A tyrosine on a strand of VP5 is the most distinctive residue of this site, lying where the CDR3 loop of a 125-residue nanobody meets the target. Around it are further strand residues and helical stretches that carry charges of both signs.

The target, VP5: MINGLYSIRDTKIGYQPPIALQSDGVACRAFREAMANKNQWPYTEDYEIWRVGQMDTETGMITACMPEYLMGGKDCAVE

The starting nanobody: QVQLVESGGGSVQAGGSLRLSCAASGTIDIIRIVGWFRQAPGKEREGVAALAKVSGVRYYADSVKGRFTVSLDNAKNTVYLQMNSLKPEDTALYYCAAGLRVEPSDYIFQGYDYWGQGTQVTVSA

Backbone model:
């Protein structure tokens, strides 16, 4: 099974270590939940979620991709 | 090969409403973002509203926030722009556009690959 690799980017600092998730949609949902947790993610306007690669969950092989923007913390407050 | 066709433009008095439609056809599965732009005579084209398809996030220019709403009907492959409380300064040629990738929020109105011919909106005082 191929999962996407997703990184939260802090526009002031850079990309955090990526995590594997089942799809871009799952990543966006998880990101929205994370942005509601101000104790862990206090600077929501600076955070973005990007897809940076993929992972084969059977072999553990990781393949990079050109980073693709999905959404930002700014976008979670304005729906 | 994506084709975009706008409709719904016209003339209305200030305070009125219009709903623009943009029908998309062709290889539409590759589209990641849809947007509305406008160009008034003597001005540069500007972004008005956009909708990112995967995240569902809607973006608006400051000048139209609270008055305009962008939406998508996936069954009809049609993007709408509901324009309420129209002002004379909203007078412009309105374009539908589609992009193959989403840019970060500060650049959300850049990088669109496919464009319609435009539909005229005229708002009289």
């Amino acid at each position: 099974m191929i999962n996407g690799l997703y990184s939260i980017r802090d526009t002031k600092i850079g990309y955090q270590p990526p995590i594997a998730l089942q799809s871009d949609g799952v990543a966006c949902r998880a990101f929205r939940e994370a942005m509601a947790n101000k104790n862990q993610w206090p600077y929501t306007e600076d955070y973005e979620i990007w897809r940076v690669g993929q992972m084969d969950t059977e072999t553990g092989m990781i393949t990079a991709c050109m980073p693709e923007y999905l959404m930002g913390g700014k976008d979670c407050a304005v729906e | 090969q994506v084709q975009l066709v706008e409709s719904g433009g016209g003339s209305v008095q200030a305070g009125g409403s219009l709903r623009l439609s943009c029908a998309a056809s062709g290889t539409i599965d590759i589209i990641r973002i849809v947007g509305w732009f406008r160009q008034a005579p003597g001005k540069e084209r500007e972004g008005v509203a956009a909708l990112a398809k995967v995240s569902g996030v809607r973006y608006y220019a400051d000048s139209v926030k609270g008055r305009f709403t962008v939406s998508l009907d996936n069954a009809k492959n049609t993007v709408y722009l509901q324009m309420n409380s129209l002002k004379p300064e909203d007078t412009a040629l309105y374009y539908c556009a589609a992009g193959l990738r989403v840019e970060p929020s500060d650049y959300i109105f850049q990088g669109y690959d496919y464009w319609g011919q435009g539909t005229q909106v005229t708002v009289s005082a």

Nothing here has been tested at the bench: the structures and all effects on binding are a model's predictions. Residues are numbered sequentially along each chain, with no antibody numbering scheme, and every substitution is made in the binder.

At the start, the binder's CDR1 residue Arg32 forms a salt bridge with target Glu68. In CDR2, Val54 rests against target Asp24, Ser55 and Val57 lie on target Met71, and Val57 and Tyr59 reach target Asp75. Ser55 also makes a backbone hydrogen bond with the target's own Arg32. In CDR3, Val102 and Pro104 sit against the tyrosine, Tyr69, and Asp106 pairs with target Lys74.

Round 1 makes Glu103→Gln and Ser105→Arg in CDR3, and the design ranks better than the start. Ser105 hydrogen-bonds to target Tyr69 and Asp75, whereas the arginine lies along target Lys74 and forms a salt bridge with Asp75. Position 103 only grazes Tyr69 in either form, and binder Arg101 gains contact with target Met66 and Glu68. The new charge pair is a plausible cause, though the substitutions are not separated. Both enter the running best.

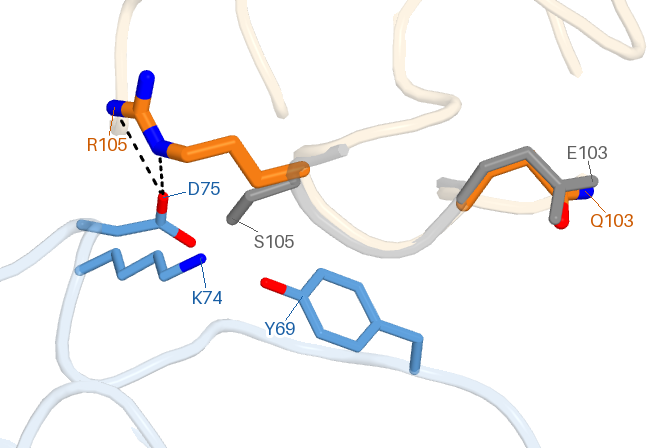
Ser105→Arg and Glu103→Gln near target Tyr69, Lys74 and Asp75, with old side chains in gray, new ones in orange and target residues in blue. In every panel, a dashed line is a polar contact in that particular model; the discussion ignores those that don't recur across predictions.

Round 2 tries Arg105→Pro, which is computed to be unfavorable. Proline touches target Tyr69 but gives up Lys74 and the salt bridge to Asp75, and binder Tyr59 loses its hold on Asp75 too. A short, uncharged ring probably cannot replace arginine's reach toward that acid, so Arg105 stays.

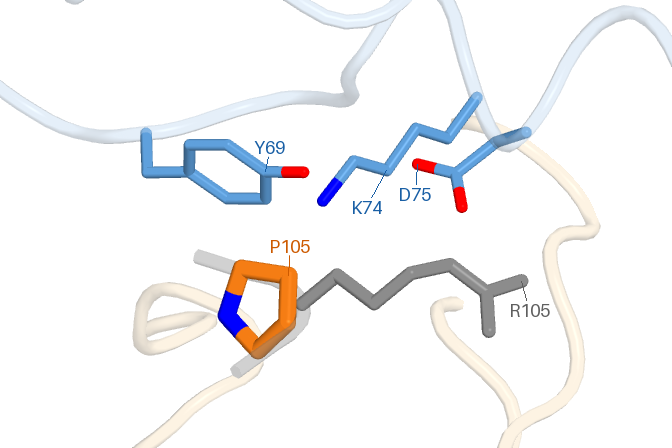
Arg105→Pro with target Tyr69, Lys74 and Asp75.

Round 3 combines Arg101→Tyr and Pro104→Gly in CDR3, and predicted affinity is lower. Tyrosine reproduces the arginine's contacts with target Met66, Glu68 and the backbone of Pro67. Glycine only brushes target Trp50 and Tyr69, where the proline ring sat snugly. Binder Val102 and Arg105 gain contacts with Tyr69, but these may not make up for the lost ring and a looser loop. Neither substitution is kept.

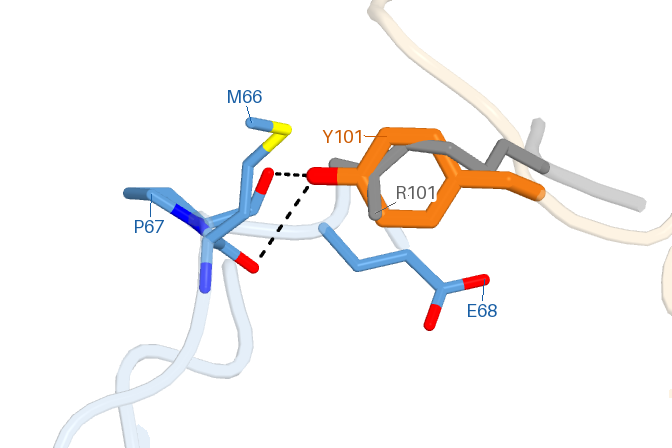
Arg101→Tyr beside target Met66, Pro67 and Glu68.

In round 4, Ser55→Asn in CDR2 and Leu100→Tyr in CDR3 rank far worse. Before the change, Ser55 fits between target Met71 and Arg32, and Leu100 hardly reaches target Glu68. Afterward the model cannot place the nanobody reliably. Both side chains grow, so crowding is possible at either position, and the pair is dropped.

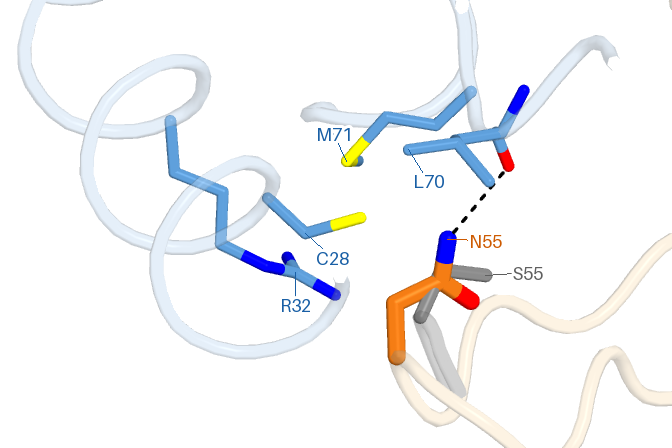
Ser55→Asn among target Cys28, Arg32, Leu70 and Met71.

Round 5 introduces Tyr59→Lys in CDR2, and the calculation strongly favors it. The tyrosine leans on target Asp75 and hydrogen-bonds to it, while the lysine has no lasting partner. Elsewhere in the binder, Ser55 gains target Cys28 and Asp106 recovers its salt bridge with Lys74, while Arg101 loses Met66 and Pro67, and Pro104 loses Trp50. The nanobody may be settling differently, but the contacts do not explain so large a gain. Lys59 joins the running best.

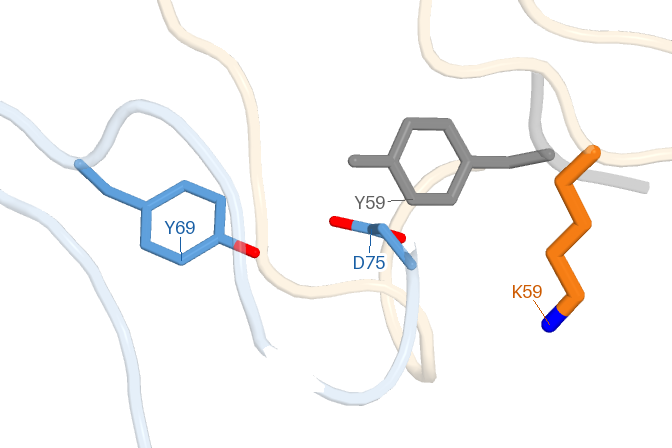
Tyr59→Lys with target Tyr69 and Asp75.

Round 6 pairs Arg32→Lys in CDR1 with Tyr107→His in CDR3, and predicted affinity is higher. The lysine keeps the salt bridge to target Glu68, although it sits near the like charge of target Arg51. Position 107 makes no consistent contact with VP5 as either residue. The contacts offer no clear reason for the improvement, and both substitutions are carried forward.

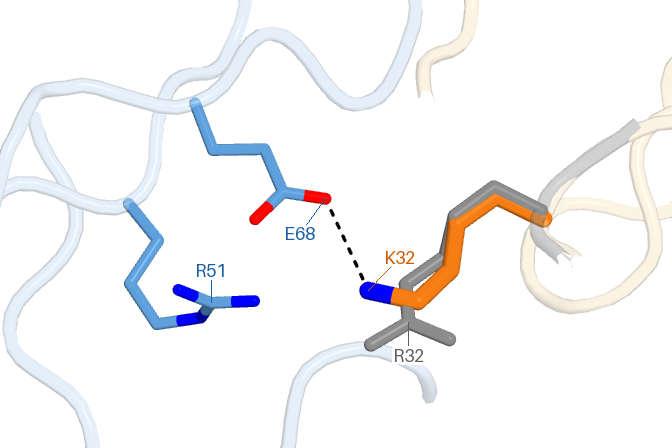
Binder Arg32→Lys near target Arg51 and Glu68.

Round 7 brings Val54→Leu in CDR2 and Arg105→Asn in CDR3, a combination computed to be highly unfavorable. Leucine extends the valine's contact with target Asp24 to Gly25. Asparagine merely skims target Tyr69, Lys74 and Asp75, without the arginine's salt bridge. Binder Lys59 takes up Asp75 and Pro104 regains Trp50, but Ser55 leaves Cys28 and Asp106 parts from Lys74. The weakened grip on Lys74 and Asp75 is a likely contributor, and the running best stands.

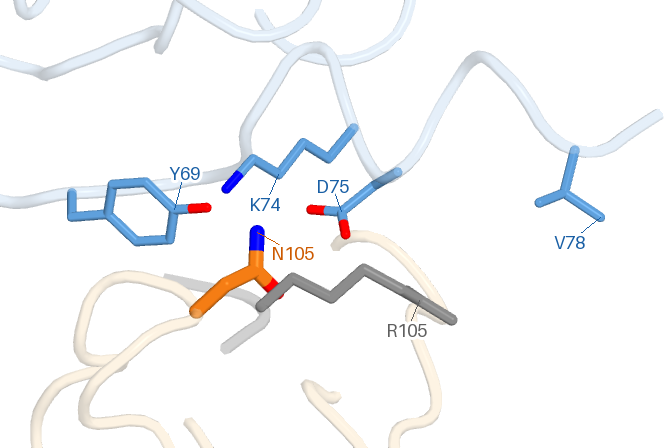
Arg105→Asn with target Tyr69, Lys74, Asp75 and Val78.

With Arg105→Phe alone in round 8, the design ranks worse. The ring still covers target Lys74 and Asp75 and adds Val78, but it cannot form a salt bridge. Since surface contact survives, the result suggests that arginine contributes charge as well as bulk. It is retained.

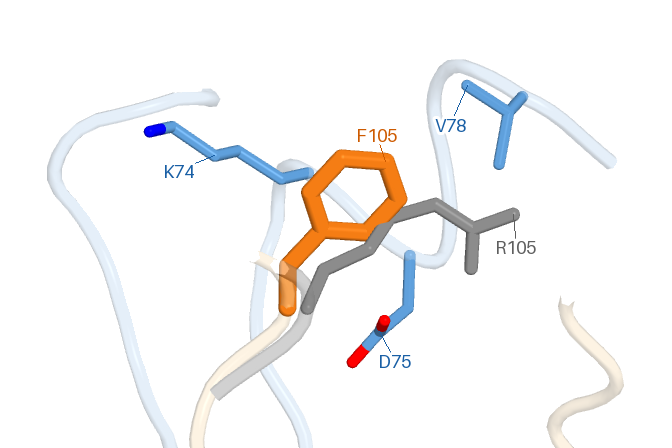
Arg105→Phe against target Lys74, Asp75 and Val78.

Round 9 tests Ser55→Gln in CDR2 with Asp106→Tyr in CDR3, and predicted affinity is much lower. Glutamine keeps the backbone hydrogen bond with target Arg32 but trades Cys28 and Met71 for Leu70, hydrogen-bonding to its backbone. Tyr106 finds no regular partner, so the salt bridge to target Lys74 disappears. Binder Lys32 also loses Glu68, and Arg105 slips off Lys74. Such scattered losses suggest a shifted pose, and neither substitution is kept.

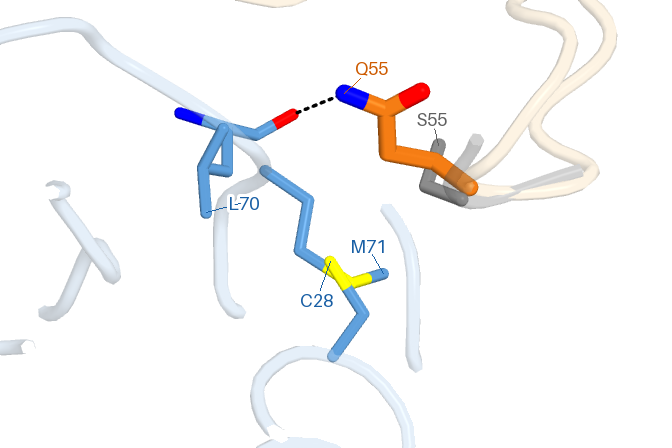
Ser55→Gln near target Cys28, Leu70 and Met71.

In round 10, Val57→Thr in CDR2 and Pro104→Leu in CDR3 are strongly disfavored by the calculation. The valine lies on target Met71 and Asp75 and the proline on Tyr69, but the variant has no dependable placement. Threonine brings a hydroxyl toward the methionine, and leucine removes a backbone constraint. Either could matter, and both are discarded.

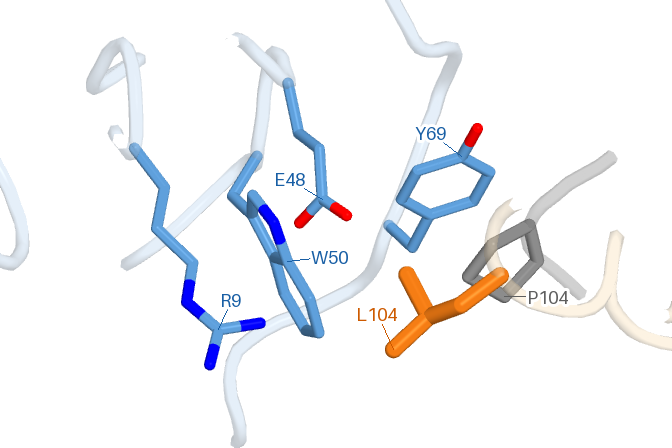
Pro104→Leu with target Arg9, Glu48, Trp50 and Tyr69.

Round 11 makes Val54→Thr in CDR2 and Pro104→Gly in CDR3, and the result ranks worse. Threonine, close to valine in shape, stays against target Asp24, while glycine leaves only a faint contact with Tyr69. The echo of round 3 points toward the missing proline, though glycine has a companion substitution both times. The running best is unchanged.

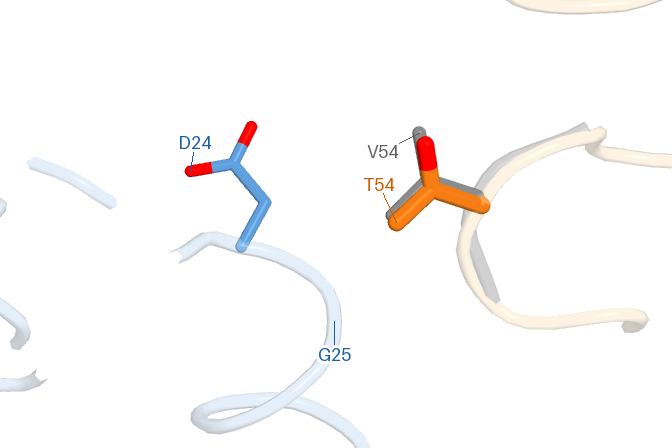
Val54→Thr beside target Asp24 and Gly25.

For round 12, Ser55→His in CDR2 and Arg105→Ala in CDR3 give a far lower predicted affinity. No trustworthy complex emerges. Histidine puts a ring where serine fits against target Cys28 and Met71, and alanine removes the charge that pairs with target Asp75. Their shares of the loss are unknown, and the pair is set aside.

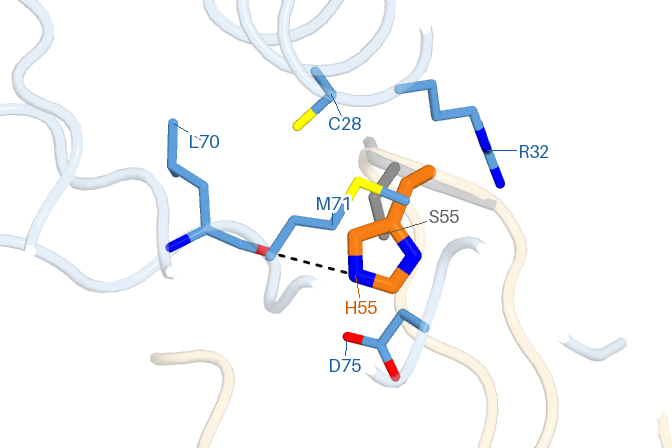
Ser55→His among target Cys28, Arg32, Leu70, Met71 and Asp75.

Round 13 changes two CDR3 neighbors, Arg105→Lys and Asp106→Lys, and ranks far worse. Lys105 still lies along target Lys74, but with their like charges close and no salt bridge to Asp75, which binder Lys59 picks up instead. Lys106 loses the aspartate's pairing with Lys74 and finds no replacement. Surrounding a target lysine with positive charge is probably costly, so Arg105 and Asp106 remain.

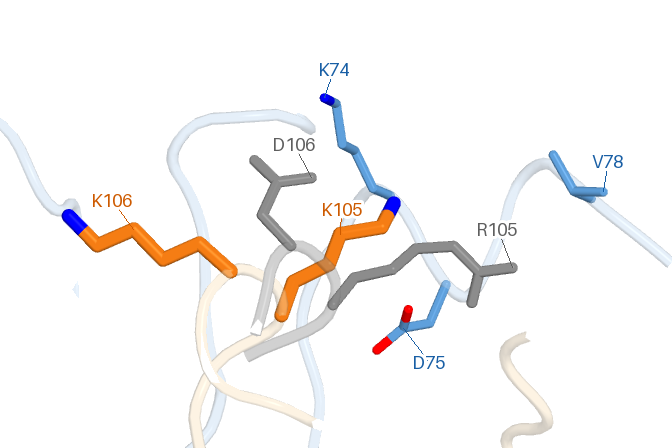
Arg105→Lys and Asp106→Lys with target Lys74, Asp75 and Val78.

In round 14, the CDR2 substitutions Val54→Leu and Ser55→Asp are computed to be very unfavorable. The original residues sit against target Asp24, Cys28 and Met71, whereas the variant's position on VP5 is uncertain. Extra bulk may crowd this spot, and a carboxylate suits cysteine and methionine neighbors poorly. Neither goes forward.

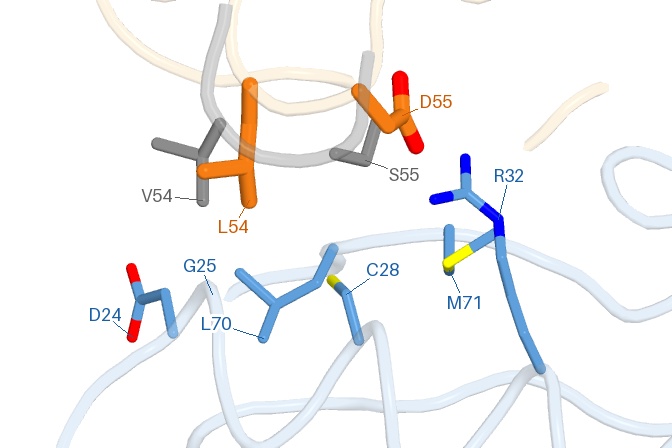
Ser55→Asp and Val54→Leu with target Asp24, Gly25, Cys28, Arg32, Leu70 and Met71.

Round 15 makes the single CDR2 substitution Val57→Tyr, and predicted affinity falls steeply. Valine nestles against target Met71 and Asp75, and with tyrosine the model no longer arrives at a credible binding mode. The space likely suits a compact side chain and cannot take an aromatic ring. Val57 stays.

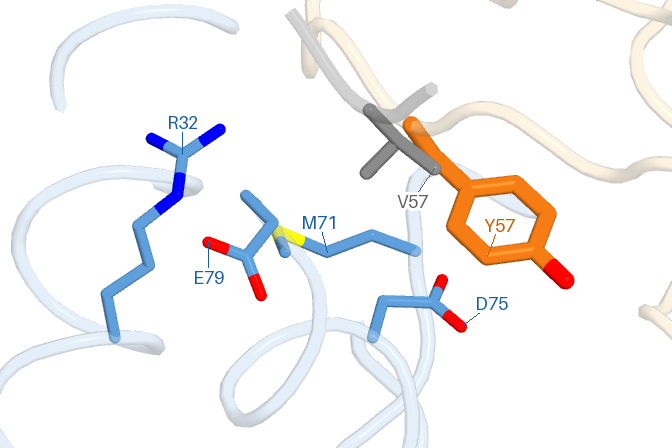
Val57→Tyr near target Arg32, Met71, Asp75 and Glu79.

Round 16 joins Ser55→Leu in CDR2 to Val102→Ile in CDR3, and the calculation heavily disfavors them. The serine meets target Cys28, Arg32 and Met71, and the valine meets Tyr69, but the new complex is too uncertain to read. Large losses have accompanied polar, acidic and now hydrophobic replacements for Ser55, hinting at a size limit. Both substitutions are dropped.

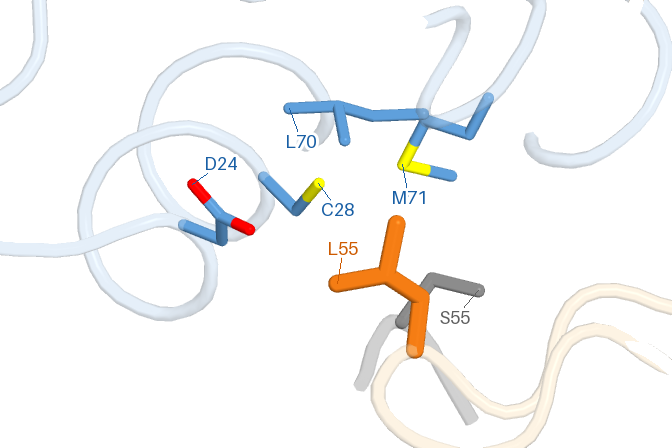
Ser55→Leu with target Asp24, Cys28, Leu70 and Met71.

In round 17, Lys32→Arg in CDR1 and Pro104→Arg in CDR3 rank much worse. The restored binder Arg32 scarcely reaches target Glu68, losing the lysine's salt bridge. Arg104 keeps Tyr69, adds Trp50 and pairs with Glu48, but comes near the positive charge of target Arg9. Binder Asp106 also loses Lys74. The added contacts seem to come at the expense of established ones, and the running best holds.

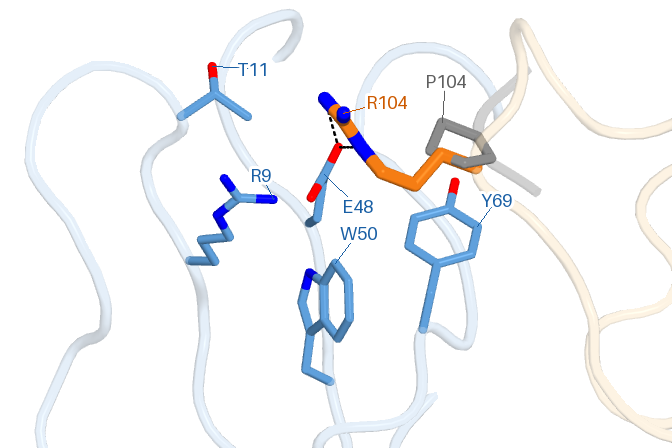
Pro104→Arg among target Arg9, Thr11, Glu48, Trp50 and Tyr69.

Round 18 tries Lys32→Asp in CDR1 with Ser55→Gln in CDR2, and predicted affinity is far lower. The model cannot settle on a placement. Aspartate puts a negative charge where lysine paired with target Glu68, and glutamine again enlarges the residue beside target Cys28 and Met71. Repulsion and crowding are both plausible, and neither substitution is adopted.

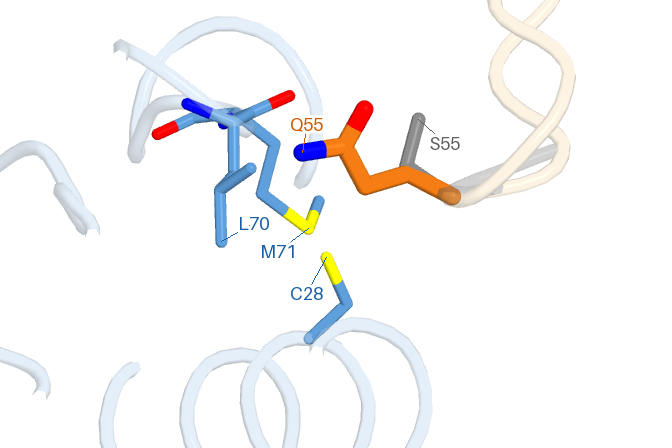
Ser55→Gln near target Cys28, Leu70 and Met71, with the variant laid onto the earlier design's pose.

Round 19 makes Lys32→Gly in CDR1, which is computed to be strongly unfavorable. Glycine escapes the like charge of target Arg51 but forfeits the salt bridge to Glu68. Binder Ser55 loses Cys28 and Arg105 sits less closely on Asp75, while Lys59 gains Asp75 and Pro104 gains Trp50. As a lone substitution, this suggests that the charge pair with Glu68 helps hold the whole pose, although added loop flexibility may contribute. Lys32 stays.

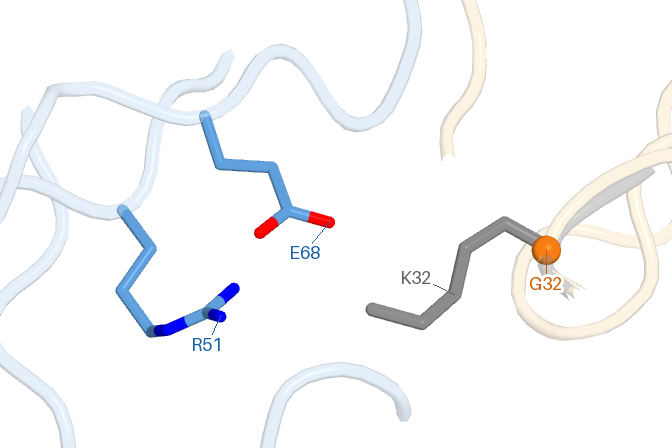
Lys32→Gly with target Arg51 and Glu68.

The best design overall is the one from round 6, carrying Arg32→Lys, Tyr59→Lys, Glu103→Gln, Ser105→Arg and Tyr107→His. It ranks far better than the start, and its interface is predicted with confidence.

Its sequence: QVQLVESGGGSVQAGGSLRLSCAASGTIDIIKIVGWFRQAPGKEREGVAALAKVSGVRKYADSVKGRFTVSLDNAKNTVYLQMNSLKPEDTALYYCAAGLRVQPRDHIFQGYDYWGQGTQVTVSA

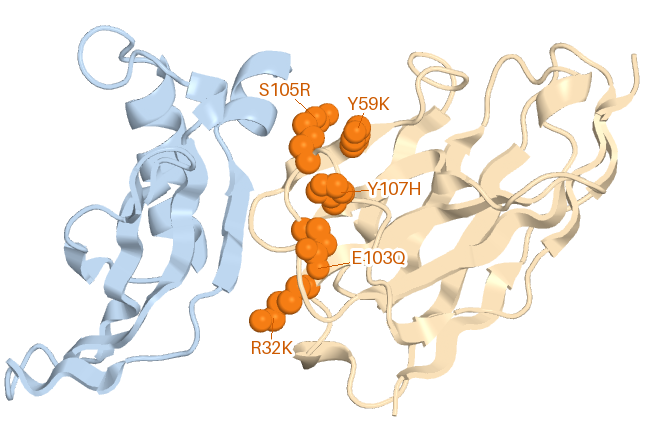
The whole final complex, with the target in pale blue, the binder in pale orange and side chains that differ from the start as orange spheres.

Against VP5, the predictions favor complementary charges around a closely fitting center. On the binder, that means lysine at 32 for target Glu68, arginine at 105 for target Asp75 and aspartate at 106 for target Lys74. Single substitutions support the importance of 32 and 105, while the evidence for 106 comes from pairs. The center is best served by compact residues: Val54 on target Asp24, Ser55 on Cys28 and Met71, Val57 on Met71 and Asp75, and Val102 and Pro104 on Tyr69. Of these, only Val57 is tested alone. Lysine is strongly favored over tyrosine at 59, though it makes no lasting contact in the best design.

The calculations argue against enlarging positions 54, 55 or 57, replacing Pro104, or removing or reversing the paired charges. They also warn against chasing extra contacts for their own sake, since a salt bridge from binder Lys59 to target Asp75, or from position 104 to target Glu48, appears only in designs that rank far worse.